The surface this binder covers is a mostly helical face of a GatB/YqeY domain-containing protein from Bacteroidota. One side offers small and greasy side chains beside a pair of positive charges. The other has a patch of serine, valine and tyrosine, with glutamates and arginines around it.

The target sequence: MNLETQINDGIKQAMLSKEKVRLAALRAIKAEILLAKTADGSDEISDAAVLKIIQKLVKQRKESATVYAENNRPELAENELAEATCLEVFLPKQIEGAELETVLQEIITQAGAKSAADLGKVMGLATKKLAGQADGRQIAETVKRLLR

The starting design, a 77-residue minibinder: SRRRARVLFRRALALFARAERPPRLSDDEKDEFLRQMRVVFFAAGLSLDDFERFRERFPDFRDFLREFRRLVERALR

In silico complex, binder last:
Amino acid sequence: MNLETQINDGIKQAMLSKEKVRLAALRAIKAEILLAKTADGSDEISDAAVLKIIQKLVKQRKESATVYAENNRPELAENELAEATCLEVFLPKQIEGAELETVLQEIITQAGAKSAADLGKVMGLATKKLAGQADGRQIAETVKRLLR
Amino acid sequence: SRRRARVLFRRALALFARAERPPRLSDDEKDEFLRQMRVVFFAAGLSLDDFERFRERFPDFRDFLREFRRLVERALR
Repeated sequence: MNLETQINDGIKQAMLSKEKVRLAALRAIKAEILLAKTADGSDEISDAAVLKIIQKLVKQRKESATVYAENNRPELAENELAEATCLEVFLPKQIEGAELETVLQEIITQAGAKSAADLGKVMGLATKKLAGQADGRQIAETVKRLLR
Repeated sequence: SRRRARVLFRRALALFARAERPPRLSDDEKDEFLRQMRVVFFAAGLSLDDFERFRERFPDFRDFLREFRRLVERALR
């Protein structure tokens, strides 16, 4: 069962169980899937693309929480974070910091990459291997640093 | 802050462009857009009560988007 189907089924279950926060989070994923399909003119979406959408939404929900917290609305910030938690259920274990660097160095070594000229090659491999597990910006910054 | 509001607004601009093209936005797409716009509205220093009144004043979604864009651009100058 692909991830899009799991999300659609989850929406039905959240409606039946009256899980408002989970329903809102799942509907956000569905909205972004529809936006992506419309942009590409495609009727299909890969699990990797759905994981990227979910990762983006988690980041957006955390940013919104920061906005609300900075403006003395902690109750609104808490709701955004609760939605982010629901979204994170779909993501594999997140890799960052020293662990991310170690994984990227292994990819660089296995690819035989030696310099910035190999950046595109390494980014392709890293994005595929780490789909949904690491922030794409952090991957790019770390790979660029490691390839000097 | 105004810098954060500008960043959030720029991210929302893609939804403005999408809303101008067929097919029309689904209810799920409209709800997600409204959520993002609510956060931008608040980050621009505008009250959330005013956001709800603004939504009621412009029930047509395309009119709402046009007026929202004008209002936020003005607030962020």

Every structure and binding effect described here comes from computation, and none has been measured. The binder's second helix makes most of the contacts, with help from arginines on its first. Each candidate carries a few swaps in the binder and is compared with the parent sequence, meaning the best design up to that point.

Against the target, Val72Glu/Arg77Gln makes for a worse predicted binder. Neither position, in the fourth helix and at the tail, has a steady hold on the target in the parent, yet the candidate finds no reliable binding position. Contacts don't explain this, though a charge in place of valine might disturb the binder's own fold.

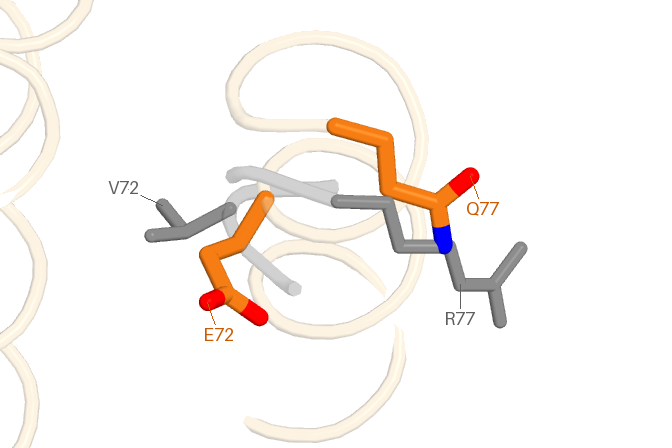
Val72Glu/Arg77Gln, with no target residue near enough to draw; close-ups show old side chains in gray, new ones in orange and target residues in blue. The close-ups each come from a single predicted structure, whose polar contacts are dashed; a bond that most other predictions lack is treated as absent in the text.

So here's the deal with the Glu29Val/Ala43Gly variant: it is predicted to bind better. Val29, on the second helix, lies against the target's Ala31, Leu34 and Leu35 just as the glutamate did, and a nonpolar side chain plausibly suits that greasy patch better. Position 43 only grazes the target's Val67 either way. The binder's Arg18 also gains a salt bridge to the target's Glu32. Both swaps join the parent sequence, with the credit undivided.

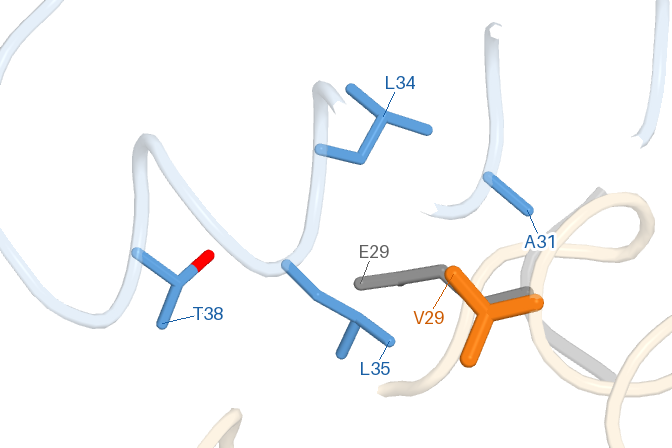
Glu29Val beside the target's Ala31, Leu34, Leu35 and Thr38.

The binder bearing Arg3Ala/Phe42Val/Leu71Asn is expected to stick better than the parent. Only position 42, on the second helix, makes steady contact: valine keeps the phenylalanine's packing with the target's Tyr68 and Asn71 but gives up Arg73. A big ring seems unnecessary here, although the other two swaps could be behind the gain. All three are carried forward.

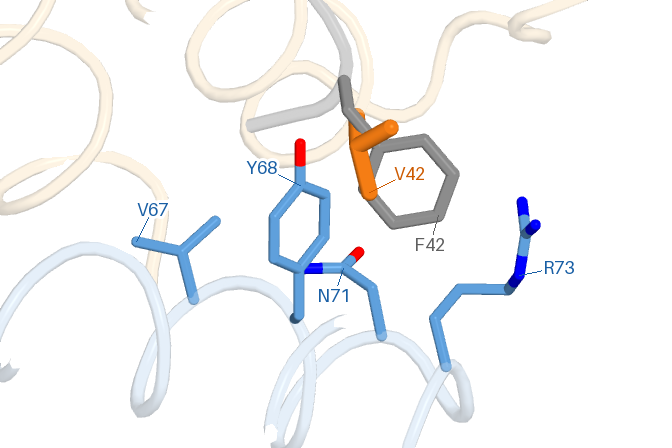
Phe42Val with the target's Val67, Tyr68, Asn71 and Arg73.

The way I see it, Arg35Phe/Val39Asn is a large loss for predicted binding. In the parent's second helix, Arg35 forms salt bridges with the target's Glu80 and Glu83, while Val39 rests on its Ser64, Val67 and Tyr68. The swaps remove the charge from one site and put a polar group in the other, and no dependable complex emerges.

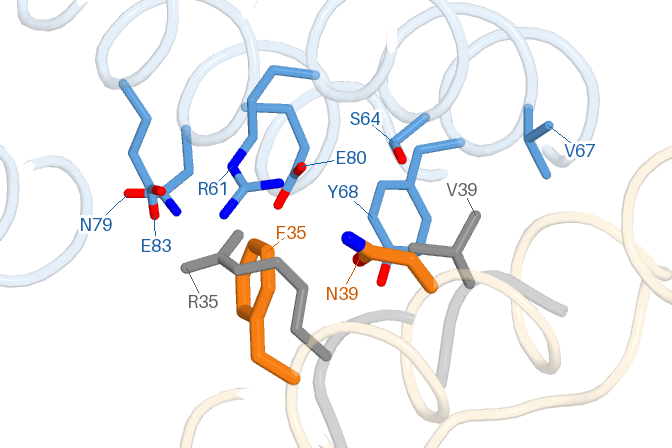
Arg35Phe/Val39Asn laid onto the parent's pose, near the target's Arg61, Ser64, Val67, Tyr68, Glu80 and Glu83.

Ser1Tyr/Val39Ile makes for a far worse binder in the model. The binder's first residue loses its backbone hydrogen bond to the target's Glu70. Ile39 meets the same target residues as valine, so its extra carbon may crowd a snug site, but either swap could be responsible.

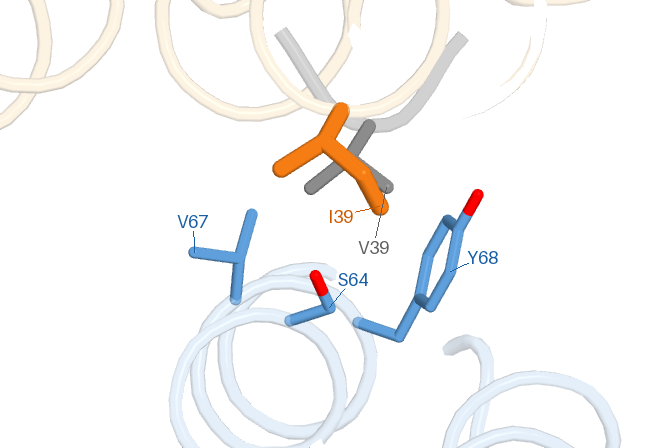
Val39Ile against the target's Ser64, Val67 and Tyr68.

As for the Arg11Thr/Val39Ser variant, it is predicted to bind worse. Threonine on the first helix loses the arginine's salt bridge to the target's Glu63 and hardly reaches Gln60. Ser39 makes hydrogen bonds to the target's Ser64 and Tyr68 but lets go of Val67. The new polar contacts apparently don't cover the combined losses.

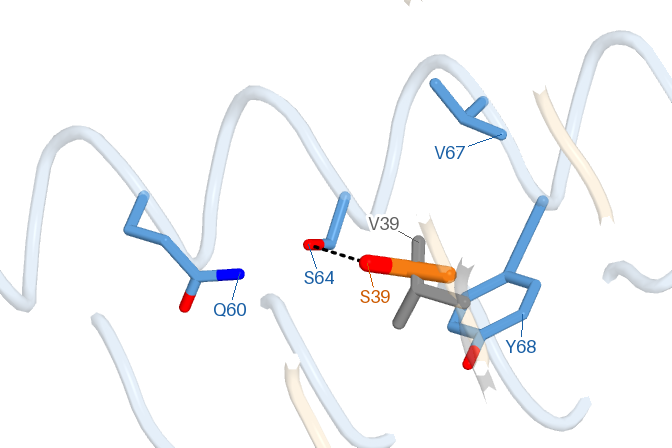
Val39Ser with the target's Gln60, Ser64, Val67 and Tyr68.

With Ala19Leu/Asp28Glu/Leu48Ser, the binder is expected to stick about as well as the parent. Glu28, on the second helix, lies against the target's Arg27, Lys30 and Ala31 without the aspartate's salt bridges to the first two. Ser48, on the third helix, adds a hydrogen bond to the target's Arg73, and position 19 still just brushes its Leu35. Losses and gains may cancel, and the parent stays.

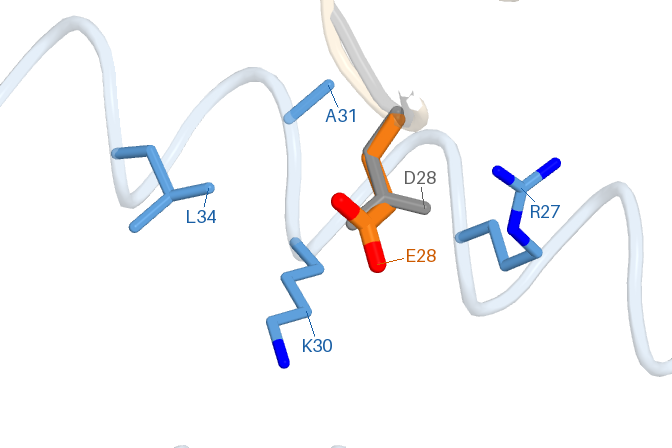
Asp28Glu near the target's Arg27, Lys30, Ala31 and Leu34.

I read Ser26Ile/Val29Lys/Glu32Trp as a loss for predicted binding. Lys29 abandons the target's Ala31 and Leu35, as a charge facing a greasy patch might. Nearby on the second helix, tryptophan gives up the binder's Glu32 salt bridge to the target's Arg61 and gets only glancing contact for its bulk. Loop residue 26 loses its light touch on the target's Leu34.

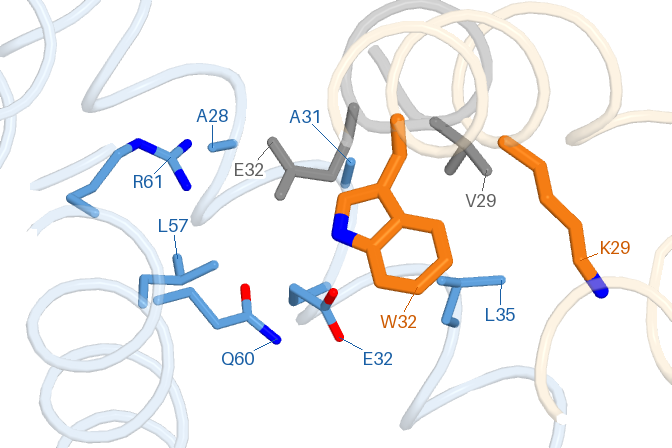
Glu32Trp and Val29Lys near the target's Ala31, Glu32, Leu35, Gln60 and Arg61.

Against the target, Arg18Tyr/Val39Leu makes for a much worse predicted binder. Tyr18, on the first helix, trades the salt bridge with the target's Glu32 for packing and a hydrogen bond at Thr38. Leu39 keeps valine's partners. Since smaller, larger and polar replacements at 39 have all appeared in losing candidates, I suspect valine's exact shape matters, though none was tried alone.

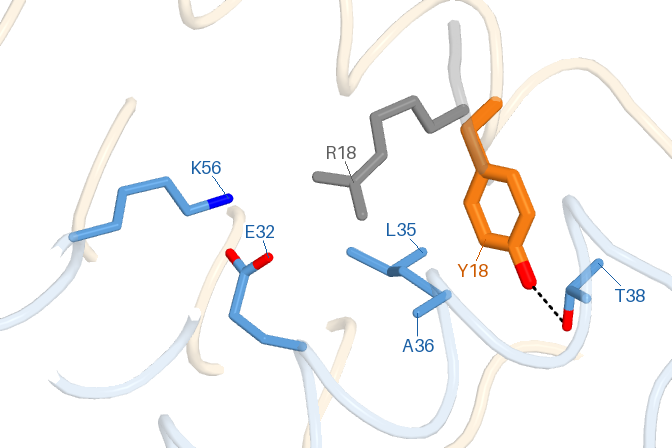
Arg18Tyr with the target's Glu32, Leu35, Thr38 and Lys56.

Here's the deal with Arg18Phe/Glu32Thr: predicted binding is about the same. Phe18 makes no lasting contact and Thr32 only skims the surface, so the salt bridges to the target's Glu32 and Arg61 both go. That suggests this pair of bridges is dispensable, perhaps partly because Arg18 also sat near the target's like-charged Lys56. The parent stays.

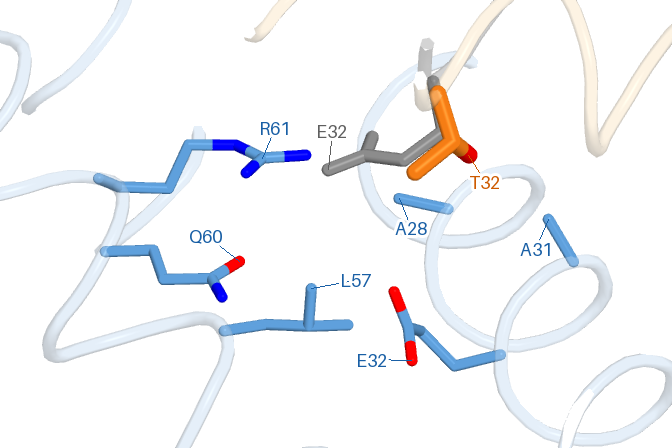
Glu32Thr near the target's Ala28, Ala31, Glu32 and Arg61.

The binder bearing Arg35Glu/Gln36Phe is expected to stick far worse than the parent. The model cannot place it with any confidence. Gln36 had only grazed the target's Gln60, so the likelier cause is position 35, where a negative charge would now face the target's Glu80 and Glu83.

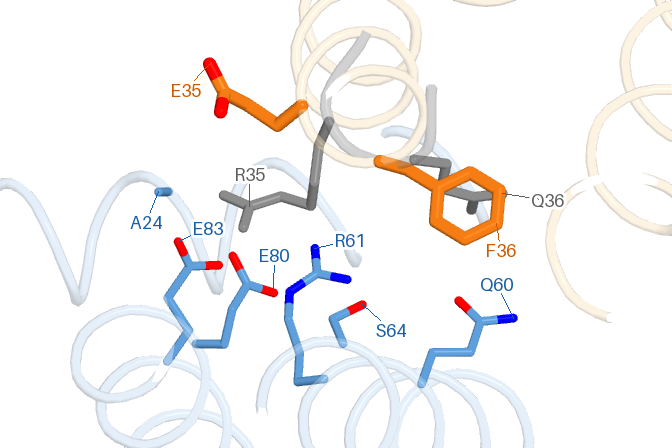
Arg35Glu/Gln36Phe laid onto the parent's pose, near the target's Gln60, Arg61, Glu80 and Glu83.

To my eye, Ser1Asp/Arg35Met is a heavy loss for predicted binding. Again no trustworthy complex forms. Methionine has much of arginine's length but cannot pair with the target's Glu80 and Glu83, which points to charge as the requirement. Asp1 may contribute too, placing an acid where serine's backbone bonded to the target's Glu70.

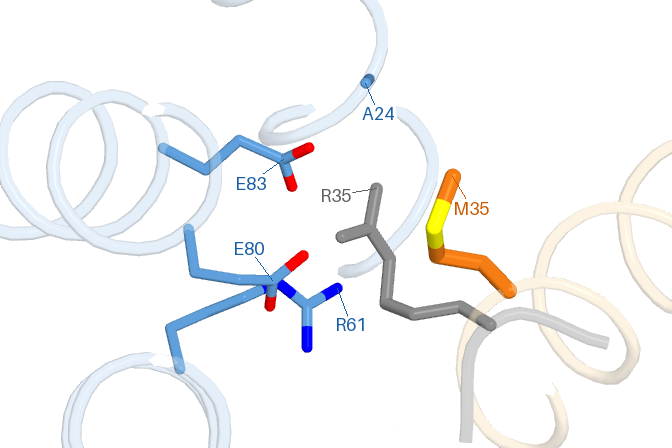
Arg35Met laid onto the parent's pose, near the target's Arg61, Glu80 and Glu83.

Arg18Met/Glu32Asp makes for a worse binder in the model. Met18 has no steady contact. The shorter Asp32 misses the target's Arg61 yet stays near the target's own Glu32. Threonine lost the same bridge without a net cost, so the trouble may be keeping a repulsive charge without its compensating partner.

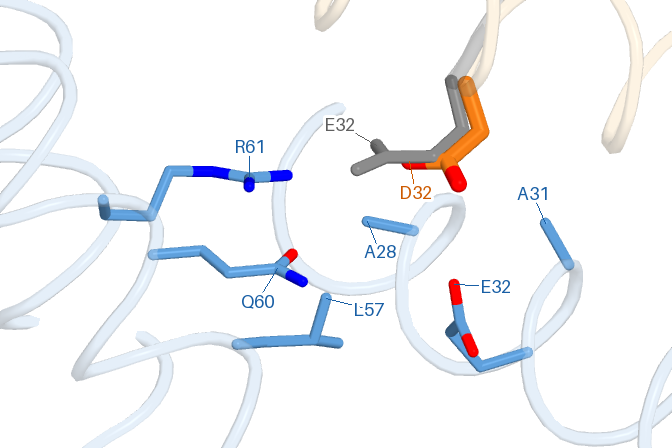
Glu32Asp near the target's Glu32, Gln60 and Arg61.

As for the Arg11Asn/Val42His variant, it is predicted to bind worse. Asn11 loses the target's Gln60 and Glu63. His42 leaves Tyr68, moving onto the target's Val67 and hydrogen bonding to Glu70 and Asn71. The whole binder shifts, and its Arg4 loses a salt bridge to Glu70, so the new bonds seem to come at the expense of the existing fit.

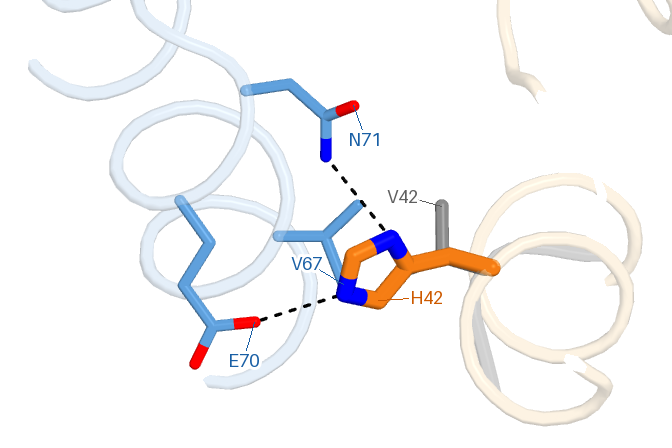
Val42His with the target's Val67, Glu70 and Asn71, the old binder laid onto the new pose.

Carrying Ala5Gln/Arg77Gln, the binder is expected to stick better than the parent. Neither position, in the first helix or at the tail, holds the target before or after. Elsewhere the binder's Glu32 settles onto the target's Ala31 while its Leu8 leaves Val67, which hardly explains the gain. Both swaps are kept. Arg77Gln's presence here hints that Val72Glu was the first candidate's problem.

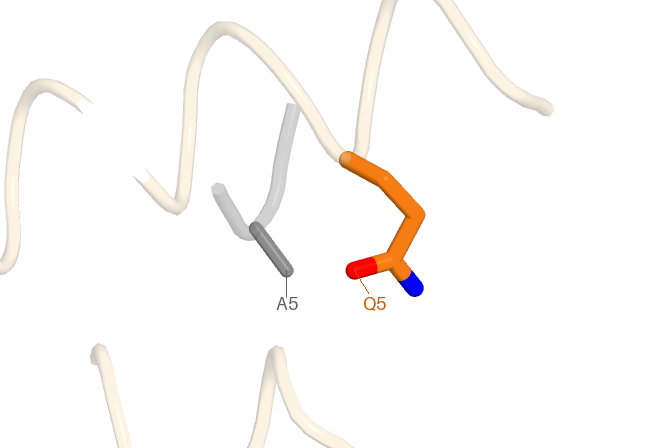
Ala5Gln, with the old binder laid onto the new pose and no target residue near enough to draw.

The way I see it, Arg18Phe/Asp28Gln/Glu32Met is a large loss for predicted binding. Phe18 packs against the target's Leu35, and Met32 against its Ala31 and Glu32, but the salt bridges from all three positions disappear, as does the binder's Asp31 bridge to the target's Arg27. Changes at 18 and 32 were tolerated once, so neutralizing 28 as well, opposite the target's Arg27 and Lys30, may be too much.

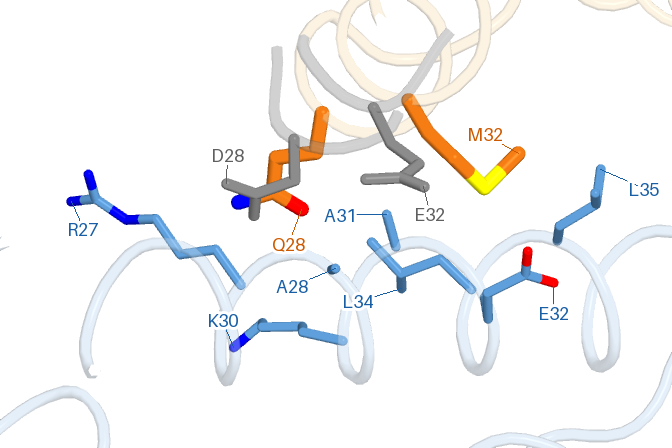
Glu32Met and Asp28Gln near the target's Arg27, Lys30, Ala31, Glu32 and Leu35.

Against the target, Asp27Glu/Phe33Leu/Arg69Glu makes for a worse predicted binder. On the second helix, the smaller Leu33 loses phenylalanine's contact with the target's Leu35, and position 27 loses a faint one with its Arg27. Position 69, on the fourth helix, has no steady contact either way. The binder's Arg4, Arg11 and Arg18 also drop polar contacts, suggesting a broader loosening.

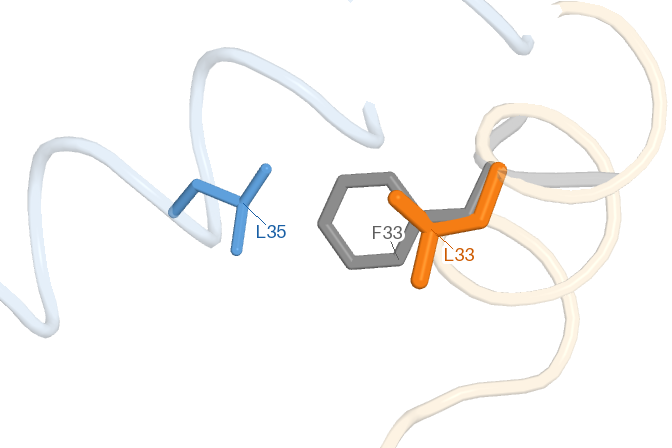
Phe33Leu beside the target's Leu35.

The best design overall is the Ala5Gln/Arg77Gln candidate, which inherits Glu29Val/Ala43Gly and Arg3Ala/Phe42Val/Leu71Asn. It is predicted to bind far better than the starting design, with a confidently modelled interface.

Its sequence: SRARQRVLFRRALALFARAERPPRLSDDVKDEFLRQMRVVFVGAGLSLDDFERFRERFPDFRDFLREFRRNVERALQ

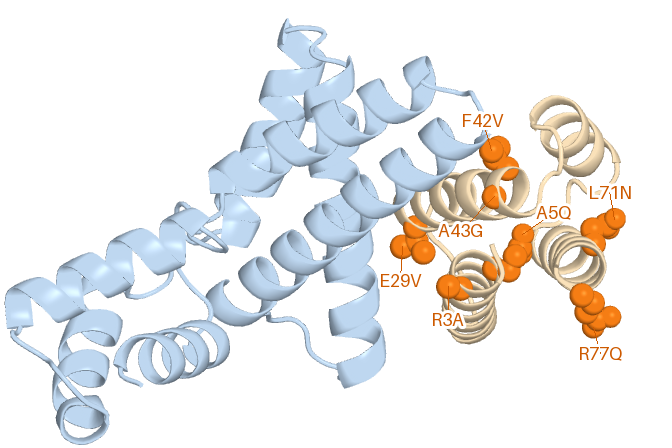
The final complex, with the target in pale blue, the binder in pale orange and side chains that differ from the start as orange spheres.

So what does this target want? With the caveat that swaps always came in groups, the predictions favor a second helix with arginine at 35, reaching the target's Glu80 and Glu83, and valine at 39, fitted against its Ser64, Val67 and Tyr68. Every candidate that changed either fared worse. They also favor nonpolar side chains on both flanks: Val29 and Phe33 at the patch around the target's Leu35, and a compact Val42 on its Tyr68 and Asn71.

Around those, the predictions favor acids at binder positions 28 and 31, facing the target's Arg27 and Lys30, and arginines at 4 and 11, near its Glu70 and Ser64. The binder's Arg18 and Glu32 look more negotiable, though no replacement improved on them. The things to avoid are losing the positive charge at 35, resizing 39, putting a charge on the greasy patch, trading good packing for hydrogen bonds and stripping many salt bridges at once.